Recognition of ribonuclease VapC by a nanobody

An arginine on a loop of the bacterial ribonuclease VapC marks the site considered here, where it meets both the framework and the CDR3 loop of a nanobody binder. Acidic residues follow it along the chain, and leucines from nearby helices form a nonpolar patch.

Target sequence: MIAIDTNVLLRYLLRDDEGQAERARRVIEGGERVLITDVVLAETVWTLAGRRYRATRADLIDLIHNLLQDANLRFEDDEVVWSALQAYRRTEADFADALIACKAEKLAAAGDELSTVYTFDDVALQLPGTAKP

Starting nanobody: QVQLQESGGGLVQAGGSLRLSCAASGYTVSSGSAGWYRQAPGKEREFVAAIRRNGVTNYADSVKGRFTISRDNAKNTVYLQMNSLKPEDTAVYYCAAGRGFFLPKAYWGQGTQVTVSS

Structure prediction before any mutation:
Amino acid sequence: MIAIDTNVLLRYLLRDDEGQAERARRVIEGGERVLITDVVLAETVWTLAGRRYRATRADLIDLIHNLLQDANLRFEDDEVVWSALQAYRRTEADFADALIACKAEKLAAAGDELSTVYTFDDVALQLPGTAKP
Amino acid sequence: QVQLQESGGGLVQAGGSLRLSCAASGYTVSSGSAGWYRQAPGKEREFVAAIRRNGVTNYADSVKGRFTISRDNAKNTVYLQMNSLKPEDTAVYYCAAGRGFFLPKAYWGQGTQVTVSS
């Protein structure tokens, strides 16, 4: 299994540097399983939503869904990413906030029941299990 | 059966302009992303410009301010307007298209030659 960073994933997805995009394609489609960590996924989504690319929520939902369905891609926890995607669909929260909440719930359930994820962000309060401190 | 057909290439003097067209069939230009790429003799193919499904455009630094990518949804066609052409812009220009916002598995056209003379 290999892993990729954010820039490799972005060049593959965007093809806005053909030399790097082709090298990224060879790595990602080369037959090895490819790990996308939570940090890379969150940074990719944030960068695409930013002023340079201005991907819409619909574009990002399609992206994350397509990444989850790719047989060669692996995530830290596919169920966490899937749950974060559903929360992202149903709320106005950023994907990173949805990922934080879903990851916290999953990790806490392994040892203790999670009661609350605290946030100061009013939009993030749309996510299940969140509250202001 | 996605097919992309480039046209509008040719010989032009430095400082001149050309407009390239990429007519699509089996693919709806308004629902996807398209890009222009070019390959000079003895060089690797390089990115020129892209237009995303949401209308956002991106350009290579070497063409920014001189080239404009656009589309006409009624004609199902993508354009590259090339102004202030330089001899280093001489290349075969390729259209690429993908479904949705991203281009990782693009369909490619056959290319059109652009030659810029001094």
């Amino acid at each position: 299994m290999i892993a990729i960073d954010t820039n490799v994933l972005l060049r593959y997805l965007l093809r806005d540097d053909e030399g790097q995009a082709e090298r990224a394609r060879r790595v990602i489609e080369g037959g090895e399983r490819v790990l996308i960590t939570d940090v890379v996924l969150a940074e990719t989504v944030w960068t695409l939503a930013g002023r340079r690319y201005r991907a819409t929520r619909a574009d990002l939902i399609d992206l994350i869904h397509n990444l989850l369905q790719d047989a060669n891609l692996r995530f830290e926890d596919d169920e966490v990413v899937w749950s974060a995607l559903q929360a992202y669909r149903r709320t106005e929260a950023d994907f990173a906030d949805a990922l934080i909440a879903c990851k916290a719930e999953k990790l806490a359930a392994a040892g203790d029941e999670l009661s609350t994820v605290y946030t100061f962000d009013d939009v993030a309060l749309q996510l299940p299990g969140t509250a202001k401190p | 059966q996605v097919q992309l057909q480039e046209s509008g290439g040719g010989l032009v003097q430095a400082g001149g302009s050309l407009r390239l067209s990429c007519a699509a069939s089996g693919y709806t230009v308004s629902s996807g992303s398209a890009g222009w790429y070019r390959q000079a003799p003895g060089k690797e193919r390089e990115f020129v410009a892209a237009i995303r499904r949401n209308g956002v455009t991106n350009y290579a630094d070497s063409v920014k301010g001189r080239f404009t990518i656009s589309r006409d949804n009624a004609k199902n066609t993508v354009y590259l307007q090339m102004n202030s052409l330089k001899p280093e812009d001489t290349a075969v220009y390729y259209c690429a298209a993908g479904r949705g916002f991203f281009l990782p598995k693009a369909y490619w056209g056959q290319g059109t030659q652009v030659t810029v003379s001094s």

All structures and effects on binding are computed estimates, and none has been tested by experiment. Residues are numbered sequentially along each chain, not by an antibody scheme.

In the starting model, this arginine, Arg15, lies against the binder's framework residues Tyr37 and Trp108. CDR3 covers the leucine patch, while CDR2 reaches the target's Leu14, Arg54 and Asp59. Each mutant is made from and compared with the working design, the best so far, which at first is the starting nanobody.

Mutant 1. Per the model, F102G probably impairs recognition of the target severely. In CDR3, Phe102 rests against the target's Leu13, Leu14, Leu48 and Leu63, and with glycine there the binder cannot be placed reliably. Burying a phenyl ring among leucines shields nonpolar surface from water, a benefit presumably lost along with the side chain.

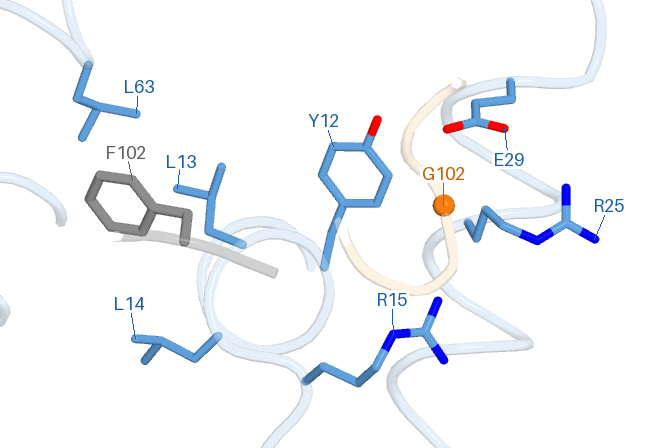
F102G laid onto the earlier design's pose, with the old side chain gray, the new residue orange and target residues, including Leu13, Leu14 and Leu63, blue. These views use one predicted model apiece and draw its polar contacts as dashes; the text goes by what most predictions agree on, which may be fewer bonds.

Mutant 2. Introducing R52I into the binder sharply lowers its predicted affinity for the target. Arg52 of CDR2 lies against the target's Leu14 and hydrogen bonds to its backbone. The mutant gives no dependable binding geometry. Isoleucine cannot make that hydrogen bond, and its short, branched side chain may not reach far enough to compensate by packing.

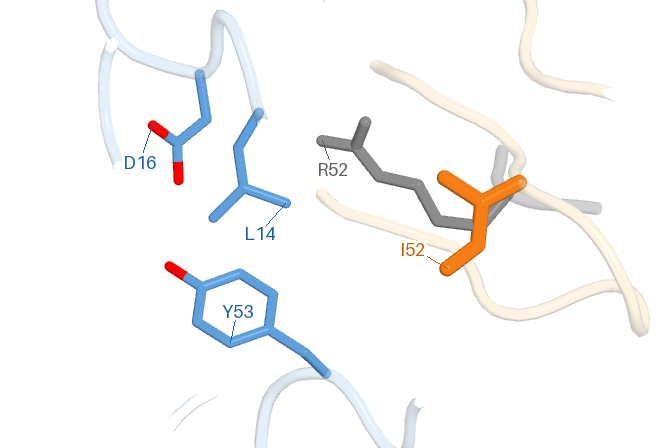
R52I laid onto the earlier design's pose, beside the target's Leu14, Asp16 and Tyr53.

Mutant 3. If F101Y is made, the binder is expected to bind the target about equally well. Phe101 of CDR3 sits against the target's Tyr53, Ala55 and Asp59. Tyrosine keeps these partners, touches Leu14 and hydrogen bonds to the Tyr53 backbone. Elsewhere, the binder's Glu44 gains a salt bridge to target Arg26, but its Glu46 nears the like-charged target Glu18 and its Pro104 loses a backbone hydrogen bond to target Arg15. Gains and losses may cancel, and Phe101 stays.

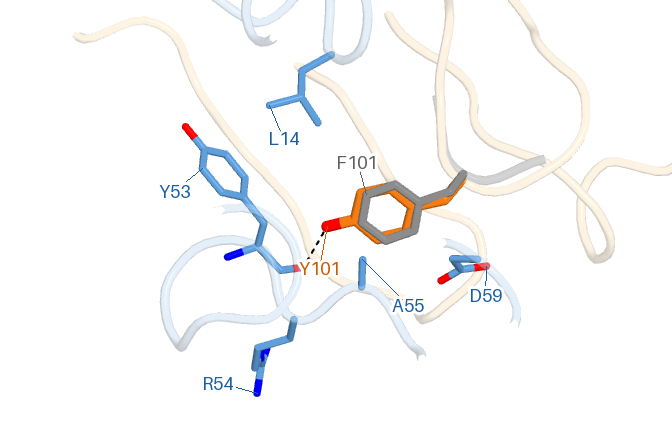
F101Y with the target's Leu14, Tyr53, Ala55 and Asp59.

Mutant 4. The change is V56A, and the modeled effect is a looser hold on the target. Val56 of CDR2 leans on the target's Arg54, whereas the alanine mutant has no trustworthy placement. The methylene groups of an arginine offer useful packing surface, which a lone methyl group may be too short to reach.

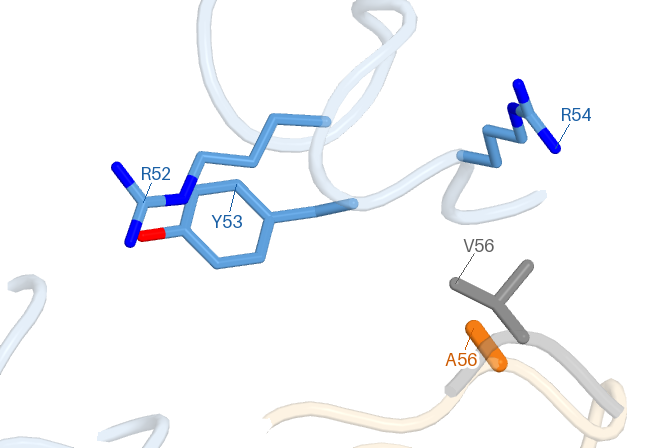
V56A beside the target's Arg52, Tyr53 and Arg54.

Mutant 5. With F101Q installed, the nanobody is predicted to be a far inferior binder. The CDR3 ring that meets the target's Tyr53, Ala55 and Asp59 is gone, and the model no longer settles on a complex. Since tyrosine is tolerated in this same background, the likely cause is the exchange of a flat aromatic face for a flexible, polar amide.

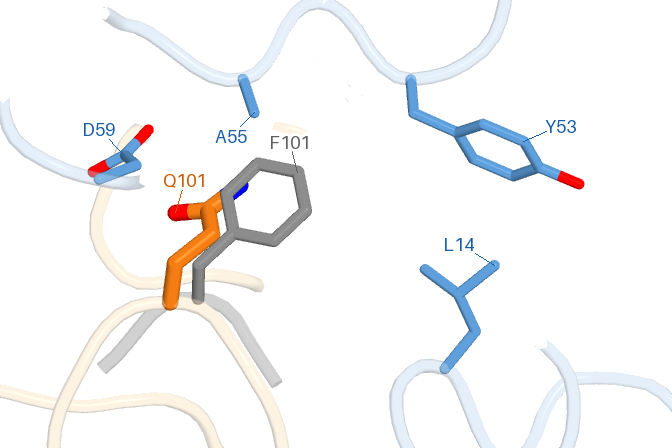
F101Q with the target's Leu14, Tyr53, Ala55 and Asp59.

Mutant 6. With R52W, the nanobody likely ranks below the working design in predicted binding. Arginine's hydrogen bond and packing with the target's Leu14 are given up, and no replacement contacts can be assigned with confidence. The penalty is smaller than for isoleucine, perhaps because an aromatic ring offers some packing even where an indole is too bulky to fit well.

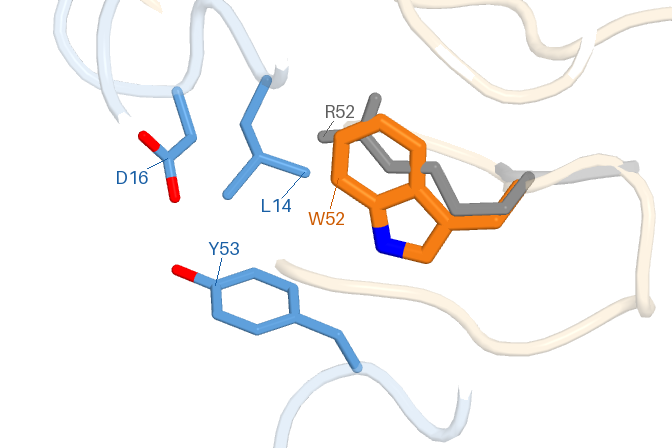
R52W near the target's Leu14, Asp16 and Tyr53.

Mutant 7. Per the model, L103F probably enhances recognition of the target. Leu103 of CDR3 engages through its backbone, which hydrogen bonds to the target's Leu13 backbone and to Arg15. Phenylalanine preserves these bonds and adds packing against Arg15, although the binder's Pro104 loses its own backbone bond to that residue. Aromatic faces pair well with arginine, which plausibly explains the gain. L103F enters the working design.

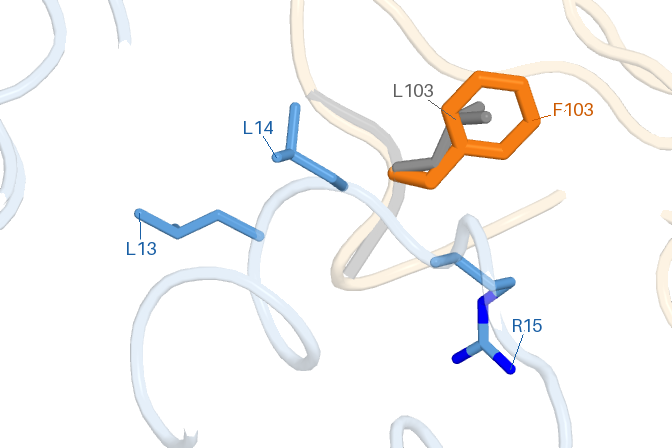
L103F with the target's Leu13, Leu14 and Arg15.

Mutant 8. Introducing A106Q into the binder lowers its computed affinity for the target. Ala106 of CDR3 only grazes the target's Arg15, and the mutant's orientation is uncertain. So slight a contact does not explain the loss, though a longer side chain might crowd the arginine or disturb the binder's loop.

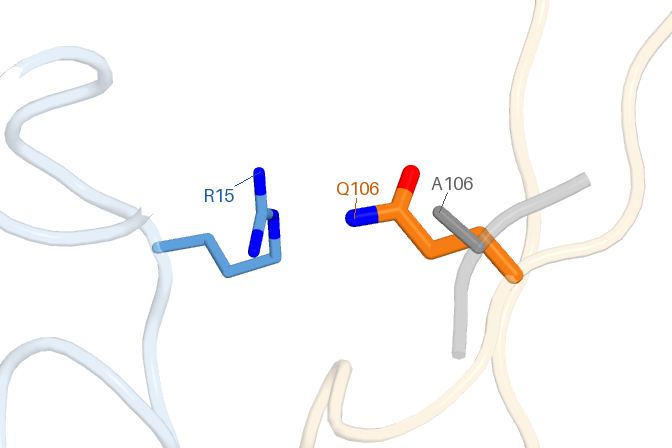
A106Q beside the target's Arg15.

Mutant 9. If F102M is made, the binder is predicted to bind the target worse. The phenyl ring contacts the target's Leu13, Leu14, Leu48 and Leu63, while methionine yields no well-defined complex. Hydrophobicity alone seems insufficient here. A flexible chain pays more entropy to be held still and may cover the leucines less fully than a ring.

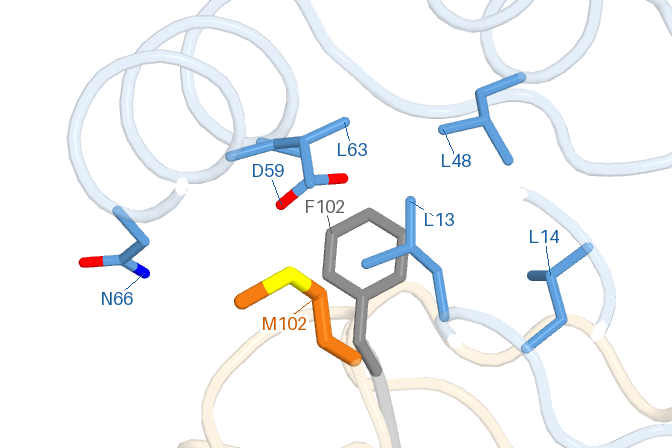
F102M among the target's Leu13, Leu14, Leu48 and Leu63.

Mutant 10. The change is P104A, and the modeled effect is a tighter hold on the target. In the working design, Pro104 of CDR3 touches the target's Tyr12, and alanine reaches both Tyr12 and Leu13. The binder's Phe103 also gains contact with target Leu14, while its Phe101 parts from target Tyr53. Removing proline's constraint may let the loop settle more closely on the helix. P104A is carried forward with L103F.

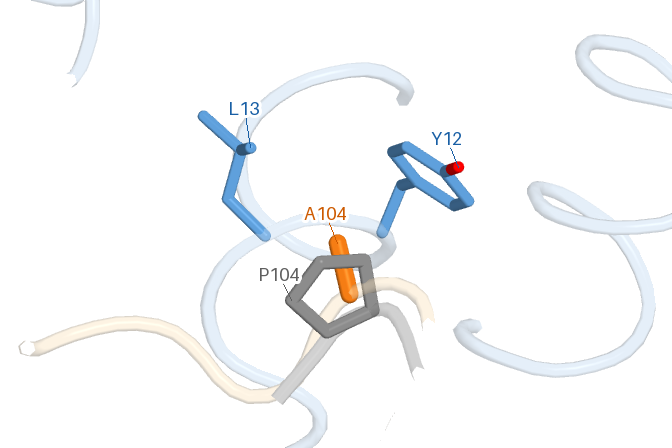
P104A with the target's Tyr12 and Leu13.

Mutant 11. With F103W installed, the nanobody is expected to prove a much inferior binder. Phe103 now lies against the target's Leu14 and Arg15 and shares a backbone hydrogen bond with Leu13. With tryptophan, no convincing arrangement emerges. Indole generally pairs well with arginine, so size is the likelier problem at a position that accommodates leucine and phenylalanine.

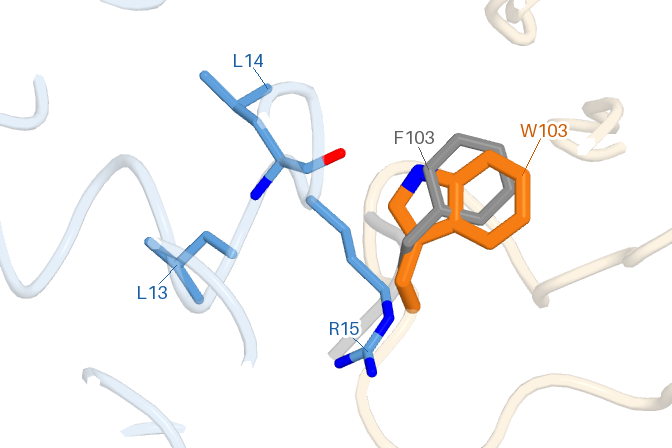
F103W beside the target's Leu13, Leu14 and Arg15.

Mutant 12. With F101D, the nanobody likely ranks far below the working design in computed binding. Phe101 at this stage contacts the target's Ala55 and Asp59, and the mutant cannot be positioned with any assurance. Aspartate removes the ring and would bring a negative charge toward Asp59. Repulsion may contribute, but the earlier result with neutral glutamine suggests that losing the ring is costly in itself.

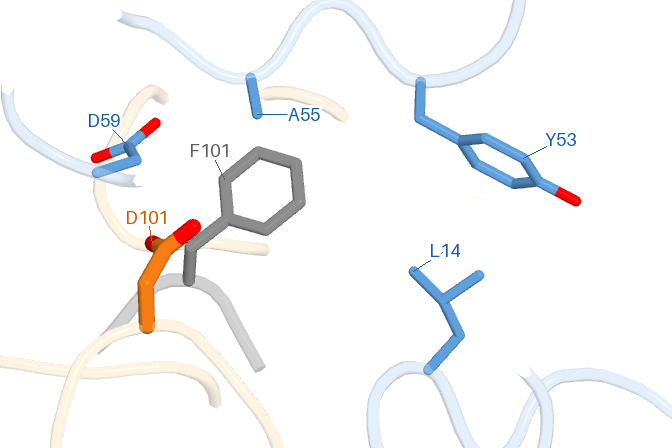
F101D near the target's Leu14, Tyr53, Ala55 and Asp59.

Mutant 13. Per the model, F103S probably impairs recognition of the target greatly. Serine could in principle keep the backbone hydrogen bond to the target's Leu13, but it is too small to cover Leu14 and Arg15, and the mutant's binding mode is unresolved. The backbone pairing may need a well-fitted nonpolar side chain to hold it in place.

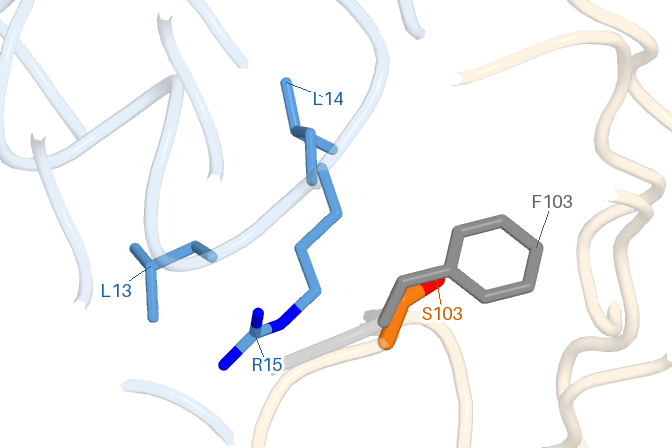
F103S with the target's Leu13, Leu14 and Arg15.

Mutant 14. Introducing F103D into the binder steeply lowers its predicted affinity for the target. A carboxylate might seem a natural partner for the target's Arg15, yet the model offers no reliable complex in which to find a salt bridge. As with serine, lost packing against the target's Leu14 and Arg15 is a likely cause, perhaps compounded by the acidic run from Asp16 to Glu18 on the same target loop.

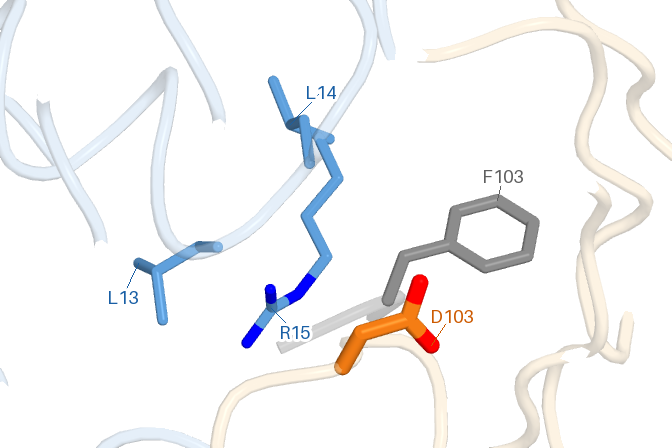
F103D near the target's Leu13, Leu14 and Arg15.

Mutant 15. If R52F is made, the binder is expected to bind the target far better. Arginine's hydrogen bond to the target's Leu14 backbone gives way to a ring nestled against Leu14, Asp16 and Tyr53. Framework contacts shift too. The binder's Glu44 forms a salt bridge with target Arg26, its Phe47 reaches target Asp17, and its Arg45 is no longer close to the like-charged target Arg15. Against this, target Glu18 loses packing with the binder's Tyr37 and Arg45 and lies near its acidic Glu46. A phenyl ring appears to fit where isoleucine and tryptophan do not, although those mutants come from an earlier background. R52F joins the working design.

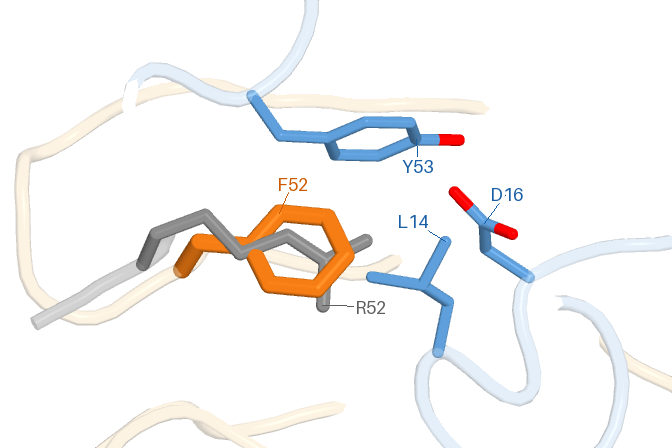
R52F with the target's Leu14, Asp16 and Tyr53.

Mutant 16. The change is F52Y, and the modeled effect is a much looser hold on the target. Tyrosine still touches the target's Leu14 and restores a hydrogen bond to its backbone, but gives up packing with Asp16 and Tyr53. The binder's Asn58 also loses its hydrogen bond and packing with target Asp16, and its Phe101 loses target Tyr53. Satisfying the hydroxyl may pull the ring from its seat, at a cost the new bond cannot repay.

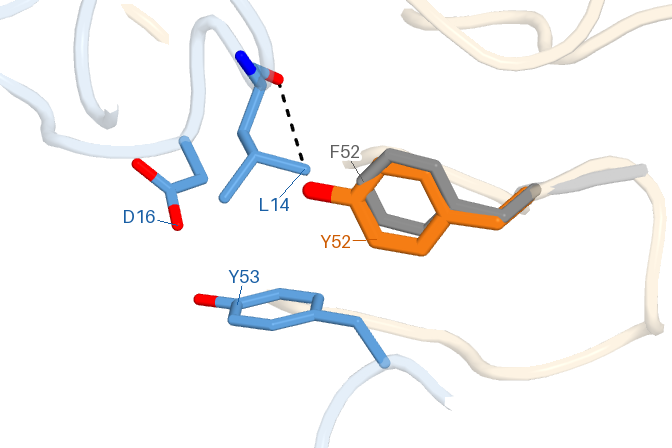
F52Y beside the target's Leu14, Asp16 and Tyr53.

Mutant 17. With F101Y installed in the present working design, the nanobody is predicted to be a far inferior binder. Tyrosine keeps the target's Ala55 and Asp59 but trades packing against Tyr53 for a hydrogen bond to its backbone. Several framework contacts revert: binder Glu44 loses target Arg26, binder Phe47 loses target Asp17, and binder Arg45 again approaches target Arg15. The same mutation is about neutral in mutant 3, so the intervening changes may leave less room for a hydroxyl.

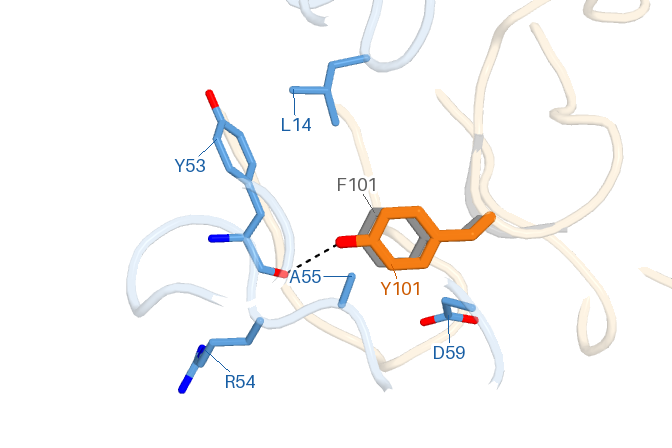
F101Y near the target's Leu14, Tyr53, Ala55 and Asp59.

Mutant 18. With F102Y, the nanobody likely ranks below the working design in predicted binding. Phe102 here contacts the target's Leu13, Leu48, Asp59 and Leu63. Tyrosine retains Leu13 and Leu63 and hydrogen bonds to target Asn66, but leaves Leu48 and Asp59. The binder's Ala104 gains a backbone bond to target Leu13, while its Phe52 and Asn58 lose packing with target Asp16. The added hydrogen bonds apparently do not make up for the lost packing, and Phe102 stays.

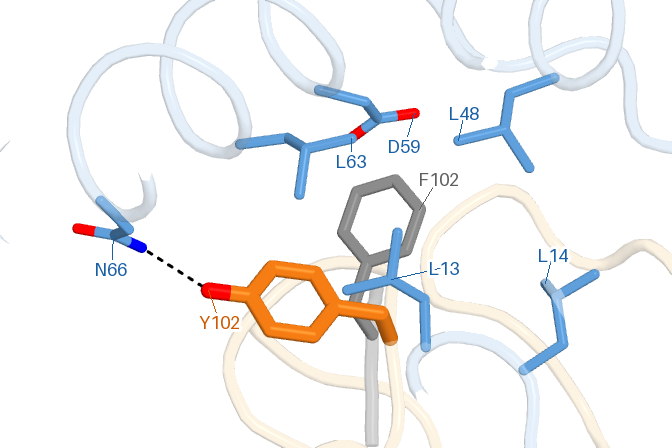
F102Y among the target's Leu13, Leu48, Asp59, Leu63 and Asn66.

The best design overall carries R52F, L103F and P104A. It is predicted to bind far better than the starting nanobody, and its interface is modeled with confidence.

Final sequence: QVQLQESGGGLVQAGGSLRLSCAASGYTVSSGSAGWYRQAPGKEREFVAAIFRNGVTNYADSVKGRFTISRDNAKNTVYLQMNSLKPEDTAVYYCAAGRGFFFAKAYWGQGTQVTVSS

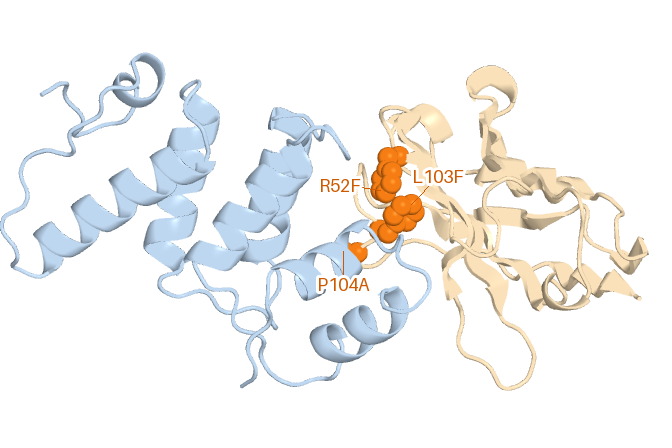
The whole final complex, with the target pale blue, the binder pale orange and the side chains changed by R52F, L103F and P104A as orange spheres.

Against this target, the predictions favor plain phenyl rings at the binder positions that carry the interface. Phe102 covers the target's leucine patch, Phe101 meets its Tyr53, Ala55 and Asp59, and Phe52 lies against its Leu14, Asp16 and Tyr53. Phe103 rests on the target's Leu14 and Arg15 while pairing with the Leu13 backbone. Around this core, the binder fares better with alanine than proline at 104, alanine than glutamine at 106, and valine than alanine at 56.

Other modeled contacts surround these, though no mutant tests them directly. The binder's Tyr37 and Trp108 contact target Arg15, and its Asn58 hydrogen bonds to target Asp16. Its Glu44, Arg53 and Lys105 form salt bridges with the target's Arg26, Asp59 and Asp70, respectively.

The predictions disfavor replacing the CDR3 rings with small, flexible or acidic residues, and they disfavor tryptophan at 52 or 103. Once the phenyl rings are all in place, they also disfavor tyrosine at 52, 101 or 102, where each new hydrogen bond comes at the expense of close packing.